# A nanobody against the β-sheet of a SnoaL-like protein

The target was a SnoaL-like domain-containing protein, possibly a single domain of a longer chain. Its binding site was a face of β-strands with adjoining loops, where a small hydrophobic patch lay among acidic and basic side chains.

Target sequence: MNDNDLLLNLNDRRFVMVSSTASAVDPDGPTEFTYRESDGIIWGDYTGDTVVHGRFVGTRDGDRLEITYVHLLKNGERAGGQGGSRIETLPDGRLRLVEEFQFAGDDTPHVSVCAEVTGI

Starting nanobody: QVQLQESGGGLVQAGGSLRLSCAASGSTSDIKLTGWYRQAPGKEREFVAGIYKSGGTSYADSVKGRFTISRDNDTVYLQMNSLKPEDTAVYYCAAYVLDRDDGDTISIYWGQGTQVTVSS

Folding the sequences together gives this model.
Amino acid sequence: MNDNDLLLNLNDRRFVMVSSTASAVDPDGPTEFTYRESDGIIWGDYTGDTVVHGRFVGTRDGDRLEITYVHLLKNGERAGGQGGSRIETLPDGRLRLVEEFQFAGDDTPHVSVCAEVTGI
Amino acid sequence: QVQLQESGGGLVQAGGSLRLSCAASGSTSDIKLTGWYRQAPGKEREFVAGIYKSGGTSYADSVKGRFTISRDNDTVYLQMNSLKPEDTAVYYCAAYVLDRDDGDTISIYWGQGTQVTVSS
Repeated sequence: MNDNDLLLNLNDRRFVMVSSTASAVDPDGPTEFTYRESDGIIWGDYTGDTVVHGRFVGTRDGDRLEITYVHLLKNGERAGGQGGSRIETLPDGRLRLVEEFQFAGDDTPHVSVCAEVTGI
Repeated sequence: QVQLQESGGGLVQAGGSLRLSCAASGSTSDIKLTGWYRQAPGKEREFVAGIYKSGGTSYADSVKGRFTISRDNDTVYLQMNSLKPEDTAVYYCAAYVLDRDDGDTISIYWGQGTQVTVSS
């Protein structure tokens, strides 16, 4: 266990998707994520872009997340998958999440970047 | 800026092997995902294999068990065994790069392609 593990906690932190290989990000309504965490268990929800509502659950070990997610799209379709994220700490203390994921039943790899939102 | 140089293509008999290389140069520390795609004449480009920065890999069903993707520093390899005439295509390397200076966008960089021809 290193000092980052002891200090890092995602509970009540919010992120917005900045970029994704899986979809275009609408700068006027990007996907926003709300994270909760207790004892390395991660969960939360998201909405924005084409997502009406999404949920995720997983684990954090240090700067790495492993998650499973499901969501409802505006066109009425449902999607889900699993993936991982690397947490990066910016010089100002905000976090960046770099997500590696694949949709269920699809071998195509994707990467997304989310940036923490503070001072709402 | 990232530049990709593929090599290792060629003509091989069915059942043979080839090893493709994708050497990356430029701002390579921000590559988050490198993949191989292929395009046969008259067909759409399709995913073959990918490797995340974390080391996780993914393969299209059509190549599982025959192809292996790996990375050594800034070079990504595709070992192709038990080649079939159906594997004949131009193989493209793609790198997905986090652009920290442009709002954390993910940009896609493509190599020029290398021809793989598998004769019966």

Residues were numbered sequentially along each chain, without an antibody numbering scheme. All structures and effects on binding described here were a computer model's estimates, and none was measured. Each trial was compared with the parent sequence, meaning the best design up to that point, and all substitutions were in the nanobody.

## CDR3 and the charged strands

Trial 1 combined Y96F and R100Y in CDR3 and was predicted to boost binding. The binder's R100 had formed a salt bridge with target E88, but had also placed its positive charge near target R96. Tyrosine lay against both residues and hydrogen-bonded to E88, plausibly keeping a polar partner while removing the repulsion. Binder F96 rested on target T21 just as the tyrosine had. The two effects were not separated, and both substitutions entered the parent sequence.

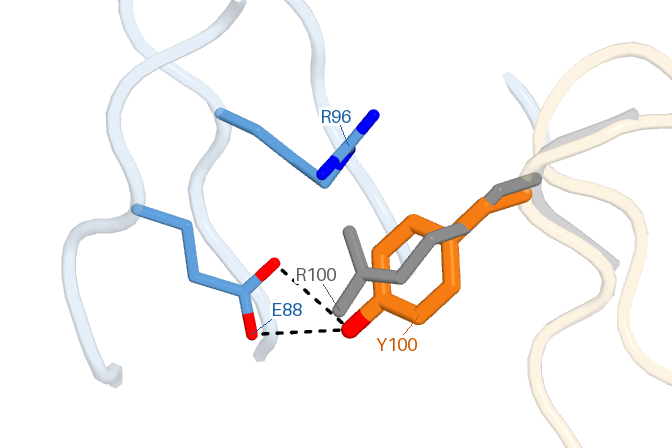
R100Y beside target E88 and R96, with the old side chain in gray, the new one in orange and target residues in blue. These views use one predicted model apiece and draw its polar contacts as dashes; the discussion ignores those that don't recur across predictions.

## CDR2 and its neighbors across the sheet

In trial 2, Y52F in CDR2 left predicted binding about the same. Phenylalanine kept the ring's contacts with target E100, P109 and V111, but lost the hydrogen bonds to target Q102 and the F101 backbone. The ring therefore seemed to matter more than its hydroxyl. The parent sequence was retained.

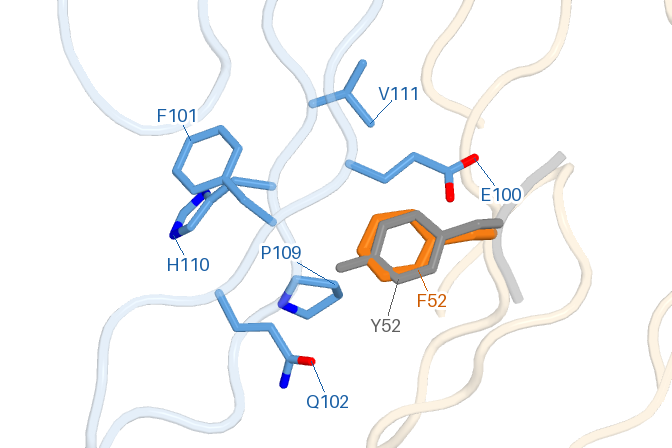
Y52F with target E100, F101, Q102, P109, H110 and V111.

Trial 3 paired K32M in CDR1 with S54H in CDR2, which was predicted to diminish binding. Methionine gave up the lysine's salt bridge to target E88 and its contact with V98, keeping only V111. Histidine lost the serine's hydrogen bonds to target E100 and merely grazed that residue and R86. Polar contacts had apparently been surrendered with little in return, though either substitution could have been responsible. Neither was kept.

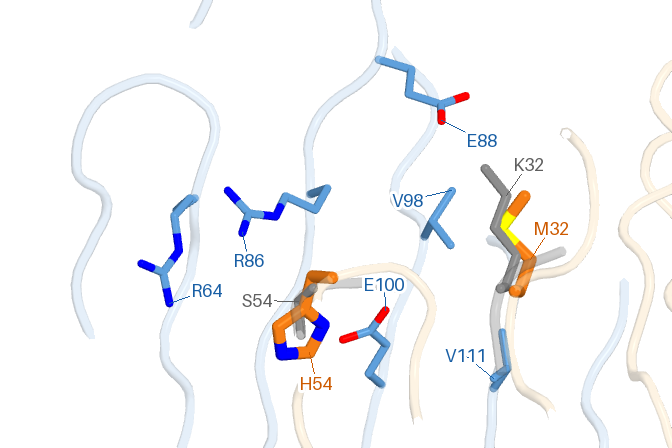
K32M and S54H with target R64, R86, E88, V98, E100 and V111.

K53W and T105Q, in trial 4, made no appreciable difference to predicted binding. In CDR2, a lysine that had only brushed target E100 became a tryptophan lying against target R86. In CDR3, glutamine hydrogen-bonded to the target's V18 backbone, where threonine had scarcely reached S19. These added contacts brought no net benefit, and the parent sequence stood.

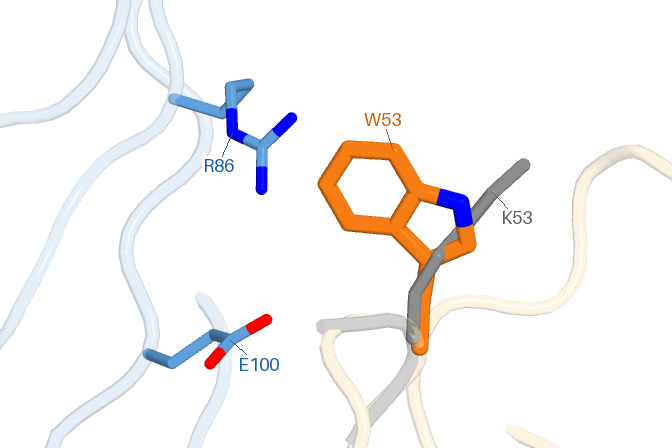
K53W near target R86 and E100.

In trial 5, S58G alone was predicted to diminish binding sharply, and it was discarded. This CDR2 serine had hydrogen-bonded to the backbone of target D107, which glycine hardly contacted. A small hydroxyl side chain may have secured the target's loop, and glycine may also have loosened the binder's backbone. The contacts alone did not fully explain so large an effect.

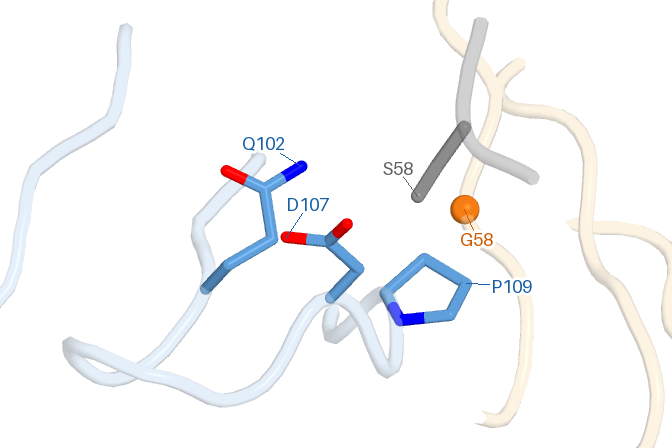
S58G with target Q102, D107 and P109.

Trial 6 joined Y52F to L98I, with predicted binding essentially unchanged. Phenylalanine again kept the ring contacts without the hydrogen bonds. In CDR3, isoleucine preserved the leucine's contact with target V113 and also reached target V98. Either aliphatic shape seemed to suit these valines, and the parent sequence remained.

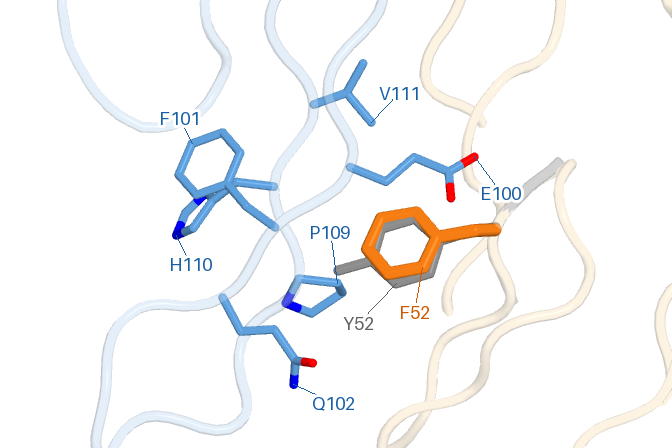
Y52F among target E100, F101, Q102, P109, H110 and V111.

Predicted binding also held level in trial 7, with S54M and F96V. Methionine lost the serine's side-chain hydrogen bond to target E100 but kept the backbone one, and spread across target R64, G84, S85, R86 and E100. Valine still met target T21 and additionally touched V111. Broader packing may have offset the lost bond, but the pair was not adopted.

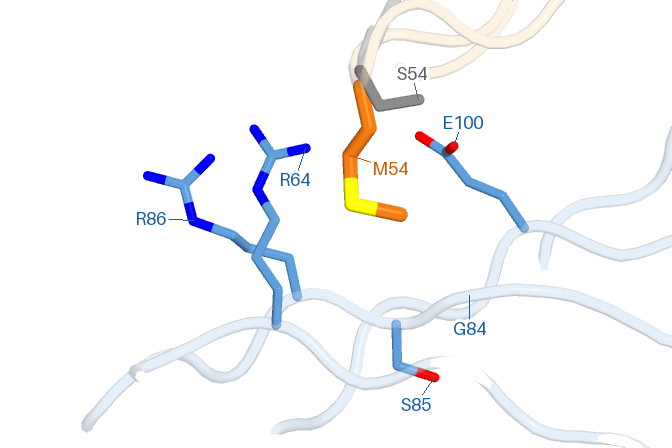
S54M with target R64, G84, S85, R86 and E100.

Trial 8, Y52F with T105E, was likewise predicted to have little effect on binding. The ring behaved as before, while glutamate, like the threonine it replaced, only skimmed target S19. The new charge found no partner at this edge of the site, and the parent sequence was unchanged.

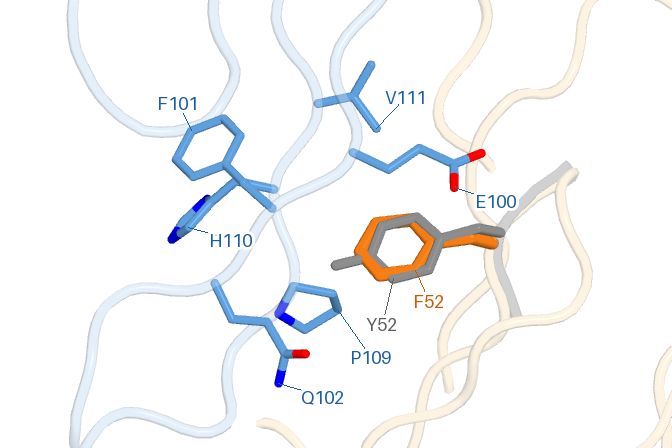
Y52F beside target E100, F101, Q102, P109, H110 and V111.

## CDR1 and the hydrophobic patch

In trial 9, L33R and F96W were predicted to diminish binding severely. The binder's L33 had sat against target P109 and V111, and its F96 against target T21. The variant could not be placed reliably on the target, so its contacts were unknown. A charge on a nonpolar patch or an oversized ring could each have been disruptive, and both substitutions were dropped.

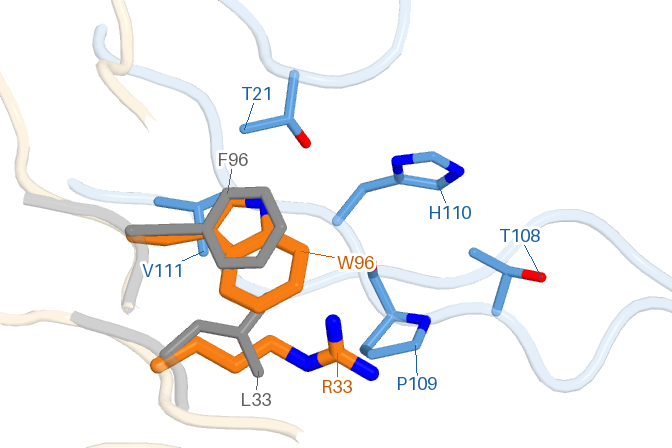
L33R and F96W, overlaid on the earlier design's pose, with target T21, T108, P109, H110 and V111.

Trial 10 brought together K32L and K53W and was predicted to boost binding. Leucine gave up the salt bridge to target E88 but, unlike the earlier methionine, maintained contact with both target V98 and V111. Tryptophan lay against target R64 and R86, where an aromatic face could suit arginine better than another positive charge did. Since K53W had brought no gain alongside T105Q, the leucine or the combination was the likelier cause. Both joined the parent sequence.

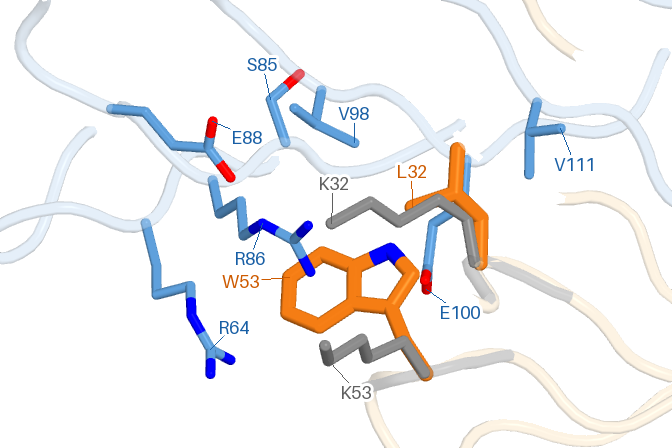
K32L and K53W with target R64, S85, R86, E88, V98, E100 and V111.

L33I and Y52R, in trial 11, were predicted to diminish binding greatly and were set aside. Both original residues had covered target P109 and V111, and no dependable binding orientation emerged without them. Isoleucine branches closer to the backbone than leucine, while arginine replaced a rigid ring with a flexible, charged chain. Either might have spoiled the fit.

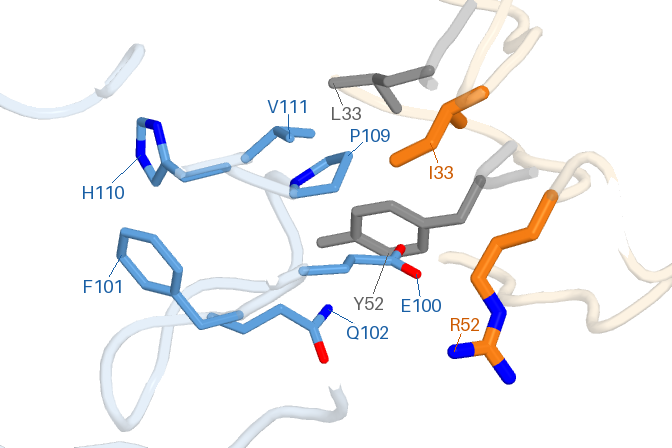
Y52R and L33I with target E100, F101, Q102, P109, H110 and V111.

## Aromatic and polar contacts of CDR2 and CDR3

Trial 12 combined Y52F with W53S and left predicted binding much as it was. Phenylalanine retained the usual ring contacts. Serine abandoned target R64 and R86 but hydrogen-bonded to target E100, and the binder's S54 regained a backbone bond to that glutamate. Position 53 thus appeared able to trade packing for hydrogen bonding. The parent sequence kept both its tyrosine and its tryptophan.

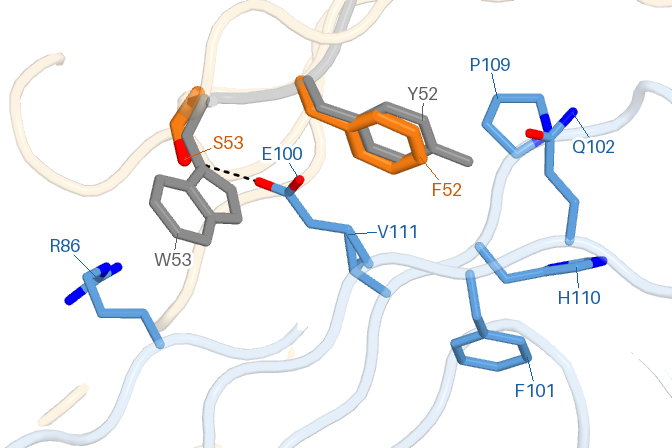
Y52F and W53S with target R86, E100, F101, Q102, P109, H110 and V111.

In trial 13, Y52F with D104G was predicted to diminish binding. The CDR3 aspartate had formed a salt bridge with target R96 and leaned on both R96 and V113. Glycine preserved only the backbone hydrogen bond to target S19. Because Y52F had been neutral alone and in other pairs, losing the acidic side chain was the probable cause. The variant was not carried forward.

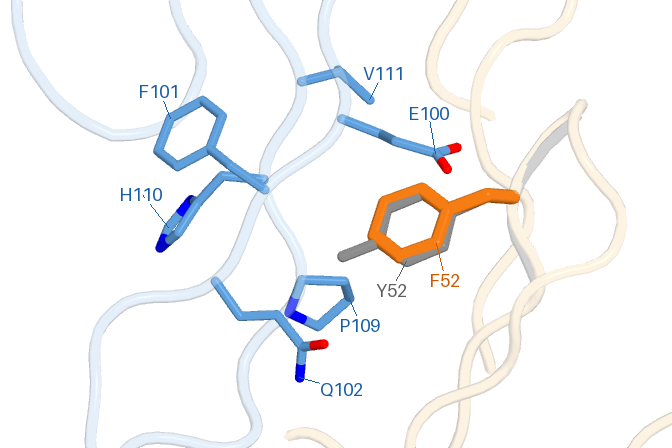
Y52F facing target E100, F101, Q102, P109, H110 and V111.

A large drop in binding was predicted for L33Y and Y100F in trial 14, and neither was retained. In the parent sequence, binder Y100 hydrogen-bonded to target R86 and E88, which phenylalanine could not do. Tyrosine at position 33 may also have crowded target P109 and V111. The modelled complex was too uncertain to distinguish these explanations.

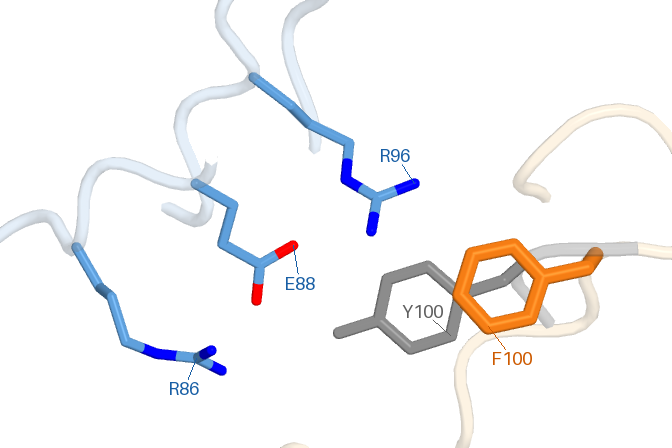
Y100F near target R86, E88 and R96.

Trial 15 made Y52I alone, which was predicted to diminish binding markedly. Isoleucine still touched target E100 but lost P109, V111 and the tyrosine's hydrogen bonds. Nearby, binder S54 lost its bond to target E100, and binder S58 its bonds to target Q102 and D107. Given that phenylalanine was tolerated, a broad aromatic ring seemed necessary to span the patch and seat CDR2. The tyrosine stayed.

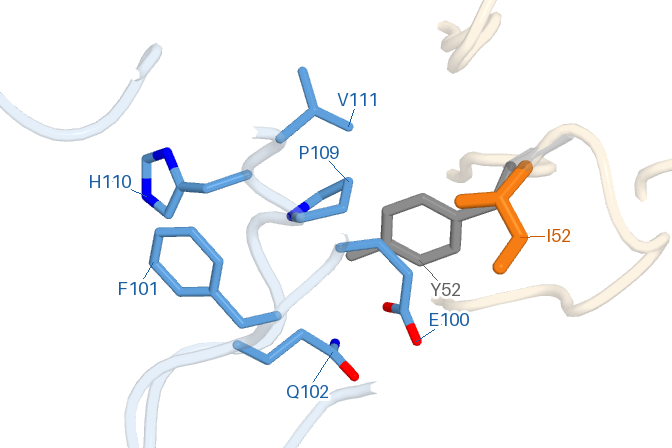
Y52I with target E100, F101, Q102, P109, H110 and V111.

## CDR2 and the target's glutamates

In trial 16, G56R was predicted to boost binding. Glycine had made no lasting contact, whereas arginine reached target E66 and E100 and formed salt bridges with them. Its long, positive side chain suited this acidic pair, and binder Y52 also gained a hydrogen bond to the target's H110 backbone. As the only substitution, G56R could be credited with the gain, and it entered the parent sequence.

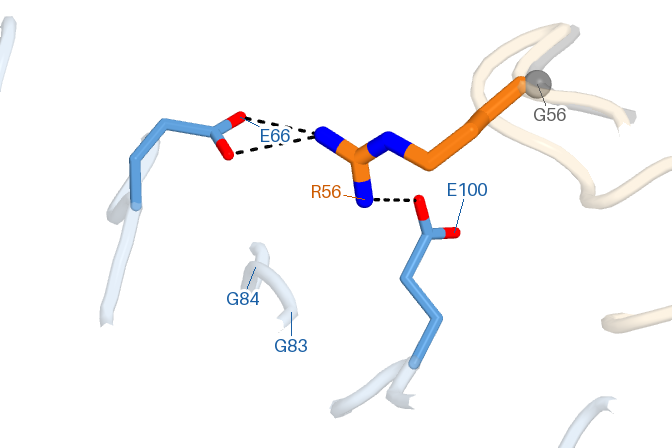
G56R with target E66, G83, G84 and E100.

Trial 17, Y52A with R56G, was predicted to diminish binding steeply. The return to glycine removed the salt bridges to target E66 and E100. Alanine lost the ring's packing and hydrogen bonds, leaving only a faint contact with target E100, and binder S58 let go of the target's D107 backbone. Both substitutions probably contributed, in line with the single changes at these positions, and neither was kept.

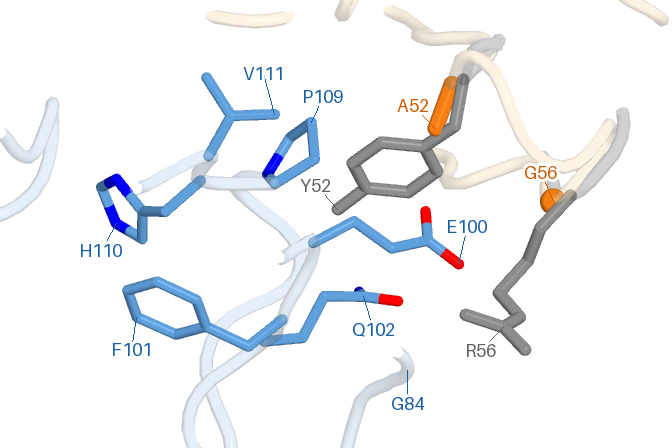
Y52A and R56G with target G84, E100, F101, Q102, P109, H110 and V111.

## CDR3 and CDR1 around the valines

L98Y and G103V, both in CDR3, were predicted to diminish binding in trial 18. Tyrosine met target V113 as leucine had, while valine lost the glycine's marginal contact with target V18. The clearer change was at binder D104, which lost its salt bridge to target R96 and its backbone bond to S19, although binder I106 picked up a bond to S19. One or both larger residues may have reshaped the loop. The parent sequence stood.

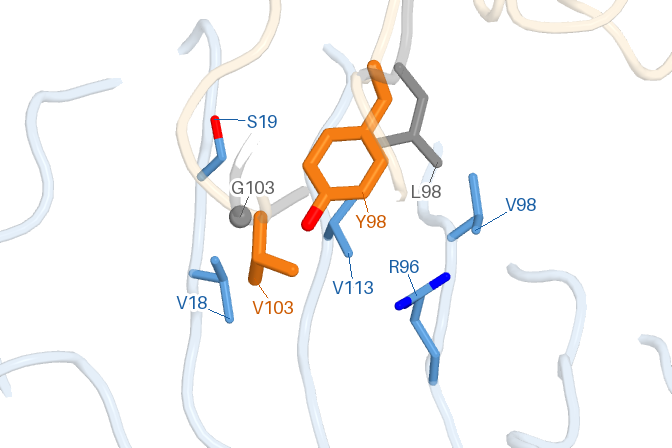
L98Y and G103V with target V18, S19, R96, V98 and V113.

Trial 19 paired L32Y with T105V and was predicted to diminish binding substantially. Tyrosine hydrogen-bonded to target E88 and kept target V98, but lost V111. Binder Y52 also lost target V111 and H110, and binder Y100 its bond to target R86. Valine, like threonine, hardly reached target S19. The bulky ring may have displaced its neighbors, though an effect of valine on the loop could not be excluded. Neither was adopted.

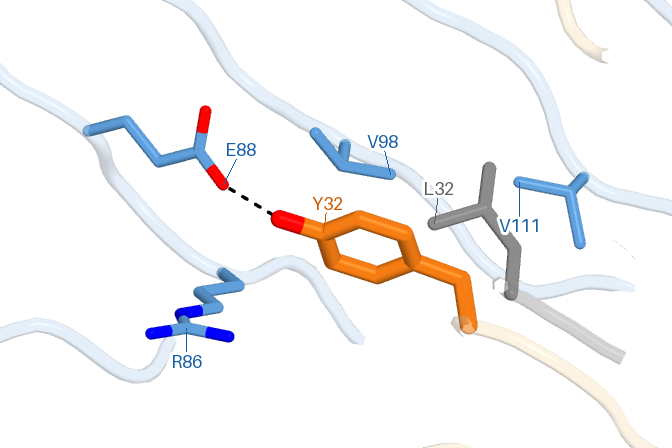
L32Y with target R86, E88, V98 and V111.

## The whole interface

The best design came from trial 16 and carried K32L, K53W, G56R, Y96F and R100Y. Its interface was modelled with confidence, and it was predicted to bind far better than the starting nanobody.

Final nanobody: QVQLQESGGGLVQAGGSLRLSCAASGSTSDILLTGWYRQAPGKEREFVAGIYWSGRTSYADSVKGRFTISRDNDTVYLQMNSLKPEDTAVYYCAAFVLDYDDGDTISIYWGQGTQVTVSS

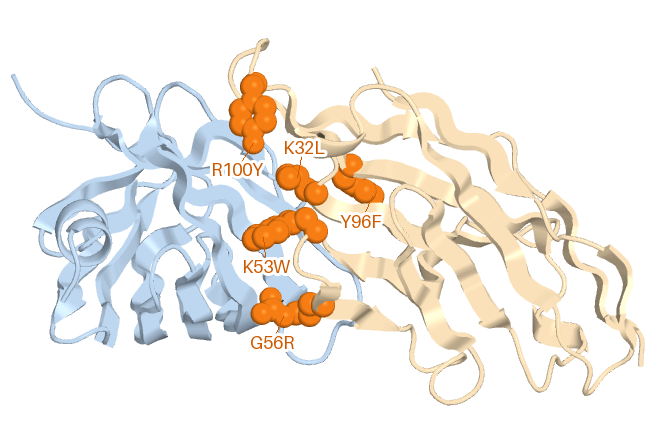
The final complex, with the target in pale blue, the binder in pale orange and the side chains that differ from the start as orange spheres.

## What the target wanted from a binder

The predictions favored a hydrophobic center over target V98, P109, V111 and V113. Binder position 52 needed an aromatic ring, either tyrosine or phenylalanine. Leucine suited positions 32 and 33, and leucine or isoleucine suited 98. Every variant that replaced binder L33 fared much worse, although each also carried another substitution. Binder F47 and I106 added nonpolar contacts that were never tested.

Around that center, the predictions favored matched polar partners on the binder: R56 for target E66 and E100, S58 for the target's D107 backbone, D104 for target R96, and Y100 among target R86, E88 and R96. Binder positions 53, 54, 96 and 105 accepted some alternatives without gain.

The clearest changes to avoid were loss of the ring at binder position 52 and glycine at 58. Evidence from paired substitutions also argued against glycine at 104, bulky or charged replacements at 33, tyrosine at 32, and larger residues at 98 and 103 together.